# Minibinder variants against a DUF4468 domain-containing protein

The target was a DUF4468 domain-containing protein from Imperialibacter.

Target sequence: MKNRALLFCIFSLGSQVSWSQNAEKLNEKIEDWYFGTIVMTSGDVIECDFAYNPLTIEGLLQFSYEGVNYTAGPSKISSFGFFDEERGTYRKFQSFPVYSEVTEMTNEIFMEILHETQFISLVGRKTTGLKPGYGFNANAVITQKNVIKGYERYFIDMATARLHEMTKKEFFKLTSDKKPEIKSFMKEEHVQLNESADFIKLMEYYASLK

Starting binder, the first template: SNELVVDVLVPAKTRDERDAKLVHLVDVSGESIWIDDQDRSPDGTFQVLVRLVVESQDTVDAIRAAGFDVKAVRKL

Predicted starting complex, target first:
């Protein structure tokens, strides 16, 4: 089973200092700092300044606590959140264990919580890609101009904790027990399932039927 | 649609090796690639799961011929 066993000793482990000093000092530039809350897998709750830039390095937070800088990922941070003043909203991220049948590996990934219902939740994460570039070759260094940015959205089946890509097919699979009611509602309300807001409306309706 | 979604596992011992392999995958496929997941083992090695969309099985065959570990291929 999991192990959150090391939660008890986070600040007593020399390895915590060692990894934080070496990891993301690797010249990864994190420009945006927020003030908010980090919940460690130990259960400790820390209010601090932190930087989260999913555009270049997935899954890591850099934070300053009691004058010491740390870097930690979703195996050591359970959740984090902050008030986004530009949006005027609070944003919350959680660590999710994600199993890939393709690789047969489970990795923990930070996902932004976009909408929650009792039965289906909508989450998202920023992704990073690499595009072809003029003059690109085996000796080319990956630069910001070759990097592309994306955002992937997923449903969470709250009964199984499994992730499903945000598609019509996956949504109807998840709501198959109420498919006629869903289809009727879509027709009456002119829902076309073109964007997240459409799915959120149907997720709420689905929950109301249960 | 004849487009195929391809998942490729890219192991690497260092960040430089990872970057070189990702560049090579872009060159061979001619497509943009997306890093779907990345894990780093305690010894510092990487396991990078990459997803891309290609226009034909011929491209998938070229990716395999270049030595990449293609884990899945499915229609878009």
């Amino acid at each position: 089973m999991k192990n959150r066993a090391l939660l008890f000793c986070i600040f007593s482990l020399g390895s915590q200092v060692s990894w934080s000093q070496n990891a993301e000092k690797l010249n990864e530039k994190i420009e945006d700092w927020y003030f908010g809350t980090i919940v460690m897998t130990s259960g400790d709750v820390i209010e601090c300044d932190f930087a989260y830039n999913p555009l270049t390095i997935e899954g890591l937070l850099q934070f300053s606590y009691e004058g010491v800088n740390y870097t930690a990922g979703p195996s050591k941070i359970s959740s984090f959140g902050f008030f986004d003043e530009e949006r005027g909203t609070y944003r919350k991220f959680q660590s999710f264990p994600v199993y890939s049948e393709v690789t047969e590996m489970t990795n923990e990934i930070f996902m932004e919580i976009l909408h929650e219902t009792q039965f289906i939740s909508l989450v998202g994460r920023k992704t990073t890609g690499l595009k072809p570039g003029y003059g690109f070759n085996a000796n080319a260094v990956i630069t910001q101009k070759n990097v592309i940015k994306g955002y992937e959205r997923y449903f969470i089946d709250m009964a199984t904790a499994r992730l499903h890509e945000m598609t019509k097919k996956e949504f109807f699979k998840l709501t198959s027990d109420k498919k006629p009611e869903i289809k009727s509602f879509m027709k009456e309300e002119h829902v076309q399932l073109n964007e997240s807001a459409d799915f959120i409306k149907l997720m709420e309706y689905y929950a109301s039927l249960k | 649609s004849n487009e195929l979604v391809v998942d490729v596992l890219v192991p690497a011992k260092t960040r430089d090796e990872r970057d070189a392999k990702l560049v090579h995958l872009v060159d061979v496929s001619g497509e943009s690639i997306w890093i779907d997941d990345q894990d780093r083992s305690p010894d510092g090695t990487f396991q990078v799961l990459v997803r891309l969309v290609v226009e034909s099985q011929d491209t998938v065959d070229a990716i395999r011929a270049a030595g990449f570990d293609v884990k899945a291929v499915r229609k878009l």

All structures of the complex were computed, and every binding outcome was predicted from them rather than measured.

## Trial 1

The mutation was glycine 30 to phenylalanine, in a binder loop that only grazed target Pro132. Predicted binding was much weaker, and the template was kept. The variant could not be placed reliably, perhaps because the loop needed glycine's flexibility or lacked room for a ring.

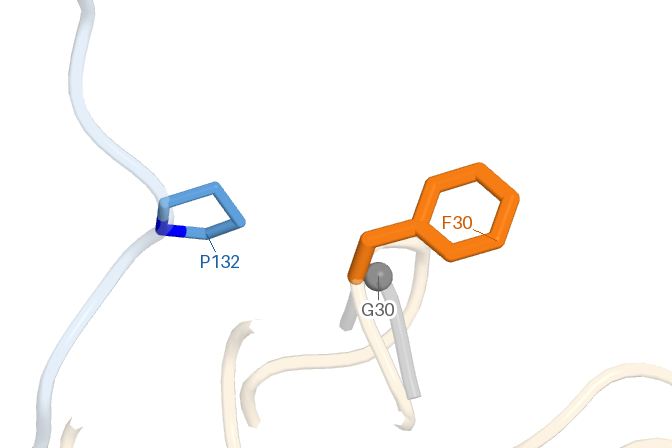
Glycine 30 to phenylalanine near target Pro132, overlaid on the template's pose, with the old side chain gray, the new one orange and target residues blue. In every panel, a dashed line is a polar contact in that particular model; a bond that most other predictions lack is treated as absent in the text.

## Trial 2

Aspartate 37 to lysine was paired with leucine 49 to arginine. Binder Asp37, in strand 2, had no consistent partner, while Leu49, in strand 3, lay against target Val102. The pair was predicted to be tolerated, leaving the template unchanged. In a shifted pose, Lys37 met target Ile109, and Arg49 hydrogen-bonded to target Ser100 and touched Val102 and Thr103. These added contacts brought no evident advantage.

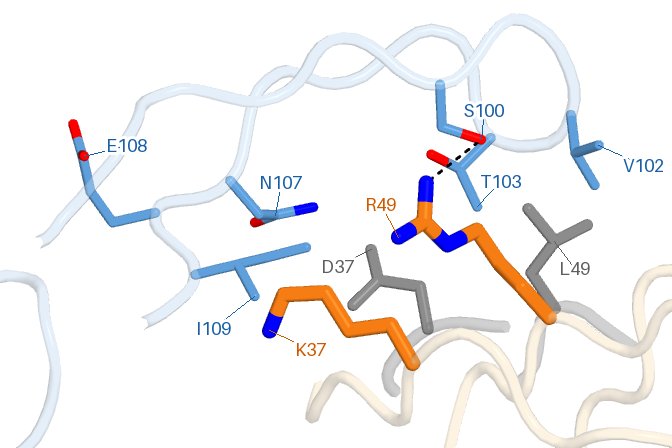
Aspartate 37 to lysine and leucine 49 to arginine, with target Ser100, Val102, Thr103 and Ile109.

## Trial 3

Lysine 71 to aspartate changed a residue in binder strand 4 that rested on target Val102. Predicted binding was weaker, so the mutation was dropped. No dependable pose emerged; aspartate's short, charged side chain was probably a poor substitute for lysine's hydrocarbon stem beside valine.

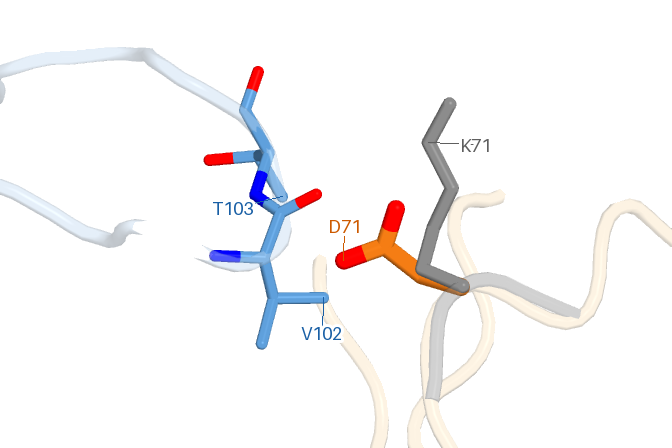
Lysine 71 to aspartate on the template's pose, with target Val102 and Thr103.

## Trial 4

Valine 23 to tyrosine altered binder helix 1 where it met target Phe136. The mutation was predicted to be damaging and was set aside. The binder's placement became uncertain, possibly because tyrosine was too large for this hydrophobic contact.

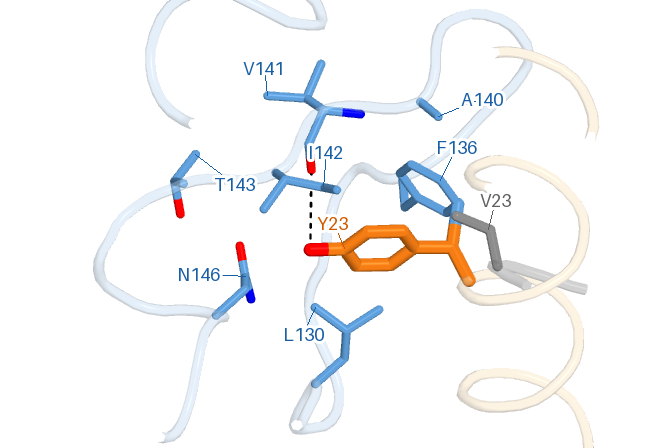
Valine 23 to tyrosine, with target Leu130, Phe136, Ala140 and Ile142.

## Trial 5

Arginine 51 to lysine, in binder strand 3, replaced the salt-bridge partner of target Glu165. Predicted binding was about the same, and the template stayed. The pose moved but Lys51 kept the bridge, suggesting that either positive side chain could serve.

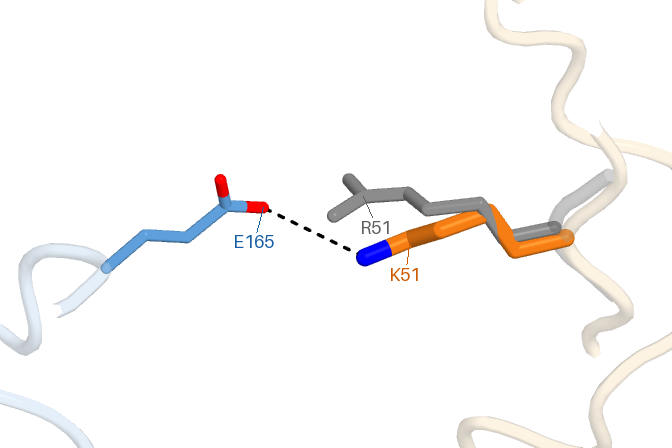
Arginine 51 to lysine, with target Glu165.

## Trial 6

Arginine 15 to phenylalanine changed a helix 1 residue that lightly brushed target Glu28 and Ile57. It was predicted to be tolerated but was not adopted. The binder shifted, and Phe15 lay against target Trp19 and Ala23. The new nonpolar contacts may only have offset the loss of arginine's interactions.

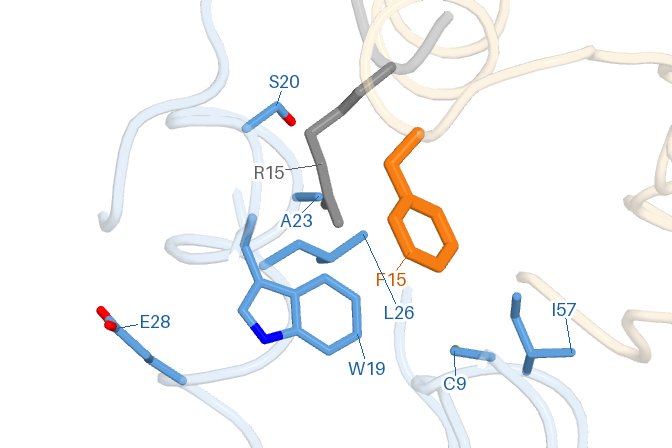
Arginine 15 to phenylalanine, with target Trp19, Ala23, Glu28 and Ile57.

## Trial 7

Phenylalanine 46 to isoleucine was combined with arginine 51 to lysine, both in binder strand 3. Phe46 had no lasting target contact, and Arg51 paired with target Glu165. Predicted binding was stronger, and the variant became the template.

In an altered pose, Ile46 reached target Ile57, while Lys51 had no regular partner. Binder Arg15, Arg18 and Ile35 gained packing with target Ile57, Leu26 and Thr128, respectively, and binder Trp34 left target Gly129. Because the lysine alone had been neutral, the gain probably came from isoleucine, whose branched shape may have fitted better than a flat ring.

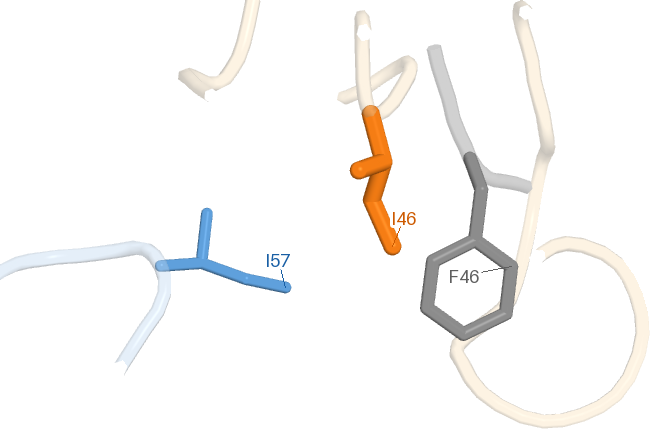
Phenylalanine 46 to isoleucine, with target Ile57.

## Trial 8

Aspartate 39 to tryptophan replaced a strand 2 residue that hydrogen-bonded to target Asn107. The mutation was predicted to be advantageous and joined the template.

Trp39 lay across target Thr103 and Met105. Binder Asp7, Trp34 and Arg40 picked up contacts with target Val102, Thr127 and Ile57, respectively. Meanwhile, binder Ile35 lost its packing against target Thr128, and binder Arg40 its salt bridge to target Glu58. Covering the methionine with a broad ring plausibly outweighed these losses.

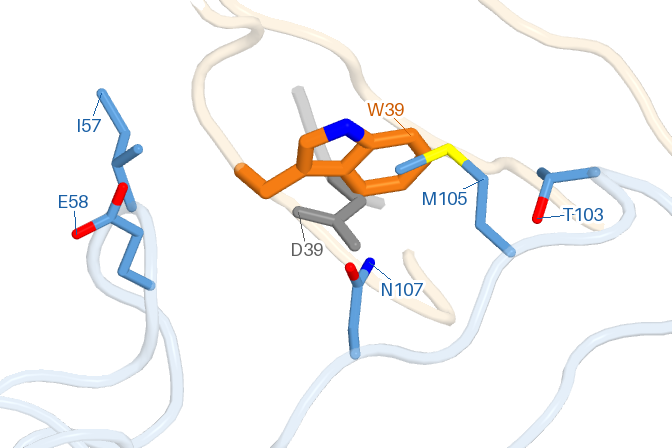
Aspartate 39 to tryptophan, with target Thr103, Met105 and Asn107.

## Trial 9

Arginine 18 to alanine accompanied isoleucine 35 to valine. Binder Arg18, in helix 1, formed a salt bridge with target Glu28; binder Ile35, in strand 2, shared a backbone hydrogen bond with target Thr128. Both touched target Leu26. Predicted binding was essentially unchanged, and the template was retained.

Ala18 made no persistent contact, and binder Arg15 also lost its bridge to target Glu28. Val35 kept the backbone bond and packed against target Thr128, which may have compensated.

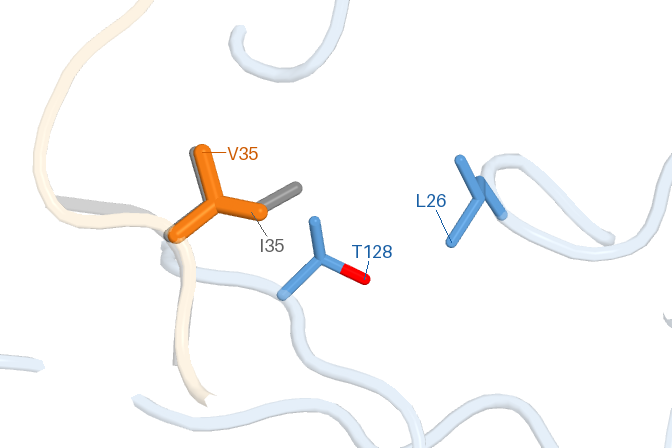
Isoleucine 35 to valine, with target Leu26 and Thr128.

## Trial 10

Aspartate 19 to glutamate lengthened a helix 1 side chain that sat against target Ile142. Predicted binding was far weaker, and the template stood. Modelling gave no trustworthy arrangement of the complex. With charge conserved, the extra length was the likely difficulty.

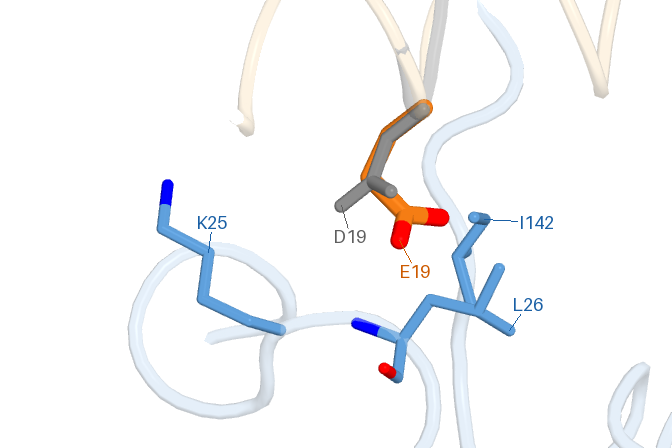
Aspartate 19 to glutamate on the template's pose, with target Lys25, Leu26 and Ile142.

## Trial 11

Arginine 40 to glutamine changed binder strand 2 where it leaned on target Ile57. This was predicted to be highly damaging and was not kept. The variant found no convincing pose. Glutamine may have lacked both the reach to cover target Ile57 and the charge to complement neighbouring Glu58.

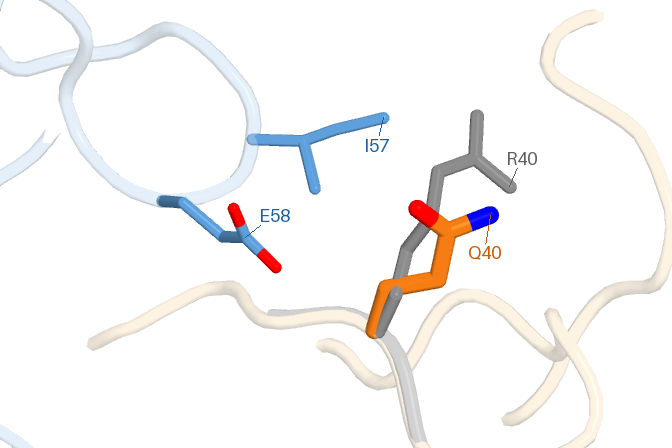
Arginine 40 to glutamine on the template's pose, with target Ile57 and Glu58.

## Trial 12

Aspartate 19 to leucine again altered the binder's contact with target Ile142. Predicted binding was much weaker, leaving the template in place. Although leucine might seem a natural partner for isoleucine, no reliable complex resulted. Together with trial 10, this suggested a need for aspartate's particular size and polarity, which the contacts did not explain.

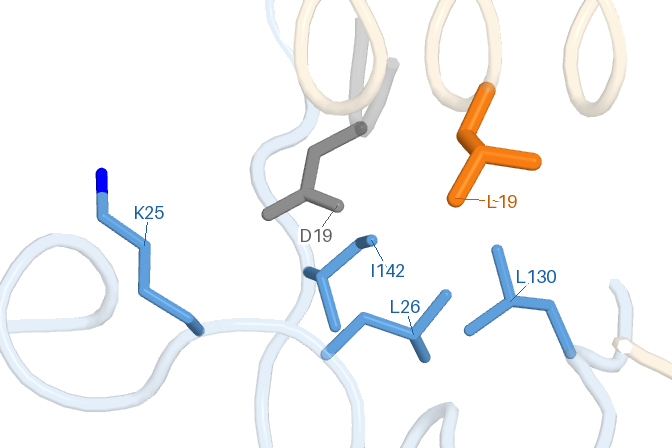
Aspartate 19 to leucine on the template's pose, with target Lys25, Leu26, Leu130 and Ile142.

## Trial 13

Arginine 18 to tyrosine came with leucine 49 to alanine. Binder Arg18 touched target Leu26 and paired with Glu28, while binder Leu49 rested on target Thr103. The combination gave weaker predicted binding and was discarded.

Tyr18 still met target Leu26, and Ala49 touched target Val102. Binder Arg15 lost target Glu28 and Ile57, and binder Asp16 lost its salt bridge to target Lys25, although binder Trp39 and Arg40 gained target Asn107 and Glu58, respectively. Both positions had accepted other residues in earlier pairs, so a looser helix or alanine's smaller surface were possible causes, but neither mutation could be singled out.

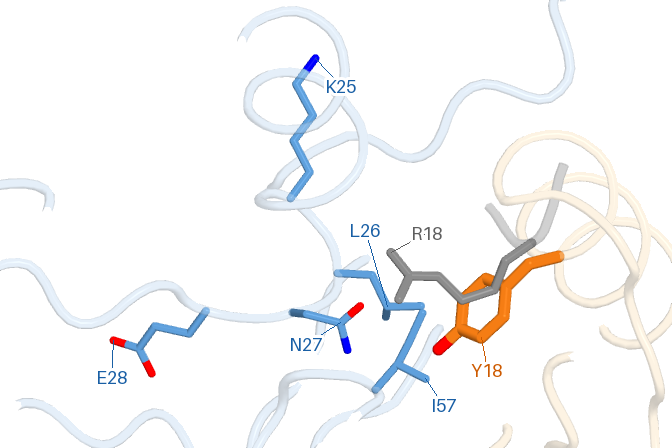
Arginine 18 to tyrosine, with target Lys25, Leu26, Glu28 and Ile57.

## Trial 14

Isoleucine 33 to histidine changed a strand 2 residue that met target Leu130 through both packing and a backbone hydrogen bond. The mutation was predicted to be severely damaging, and the template was kept. The binding mode became unclear; a polar ring may have disturbed the hydrophobic contact and, with it, the strand pairing.

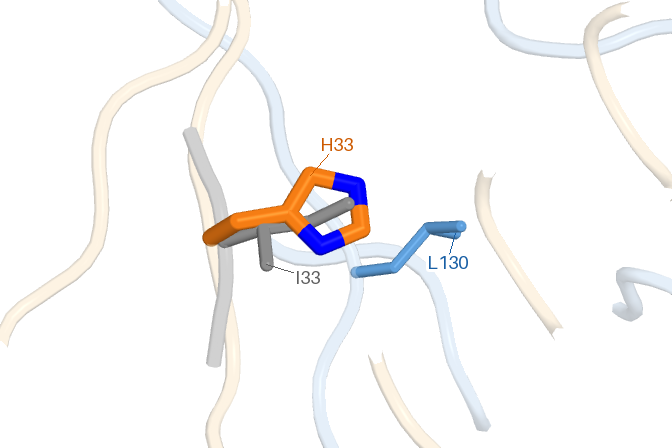
Isoleucine 33 to histidine on the template's pose, with target Leu130.

## Trial 15

Aspartate 7 to tyrosine altered binder strand 1 where it touched target Val102. Predicted binding was stronger, and the mutation entered the template. Tyr7 stayed on that valine, now joined by binder Ala72. Binder Asp36 and Arg40 gained salt bridges to target Arg125 and Glu58, respectively, while binder Asp16 lost its bridge to target Lys25. An aromatic ring probably suited the nonpolar valine better than a carboxylate did.

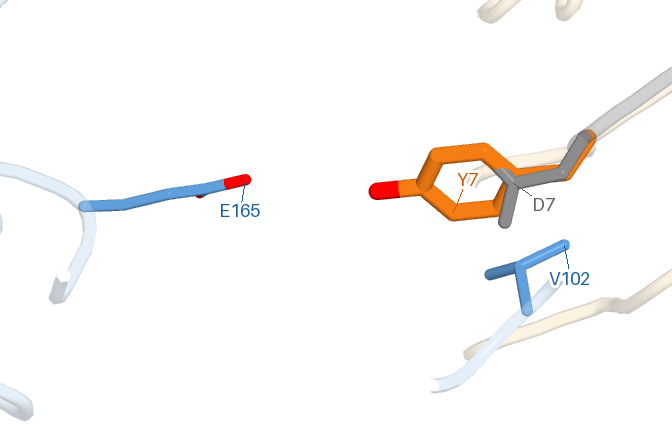
Aspartate 7 to tyrosine, with target Val102 and Glu165.

## The resulting design

The best design was the trial 15 variant, carrying aspartate 7 to tyrosine, aspartate 39 to tryptophan, phenylalanine 46 to isoleucine and arginine 51 to lysine. Its predicted binding was far stronger than the starting binder's, and its interface was modelled with confidence.

Final sequence: SNELVVYVLVPAKTRDERDAKLVHLVDVSGESIWIDDQWRSPDGTIQVLVKLVVESQDTVDAIRAAGFDVKAVRKL

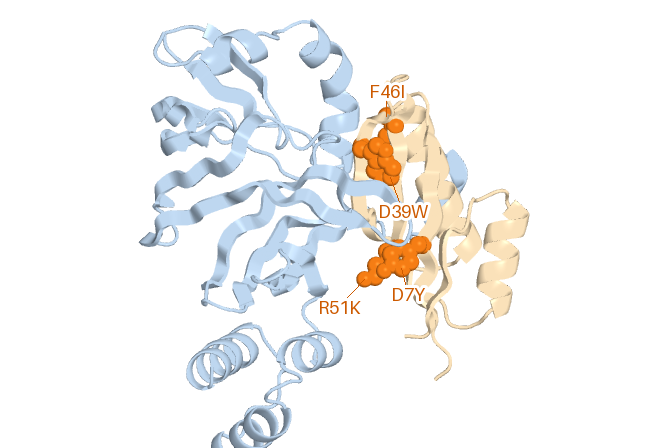
The whole final complex, with the target pale blue, the binder pale orange and side chains that differ from the start as orange spheres.

## What this target wants from a binder

The predictions favored a binder strand paired with the backbone of target Thr128 and Leu130, with isoleucine at 33, isoleucine or valine at 35, and Trp34 between them. They also favored nonpolar coverage: binder Tyr7 and the stem of Lys71 on target Val102, binder Trp39 on target Met105, binder Ile46 on target Ile57, and compact binder Val23 on target Phe136. Positive side chains complemented the target's acids, with binder Arg40 at Glu58 and either lysine or arginine at binder position 51 facing Glu165.

The binder changes to avoid, by these predictions, were large rings at 23 or 30, histidine at 33, glutamine at 40, aspartate at 71, and tyrosine at 18 together with alanine at 49. Binder Asp19 was best left alone, since even glutamate was predicted to weaken binding greatly.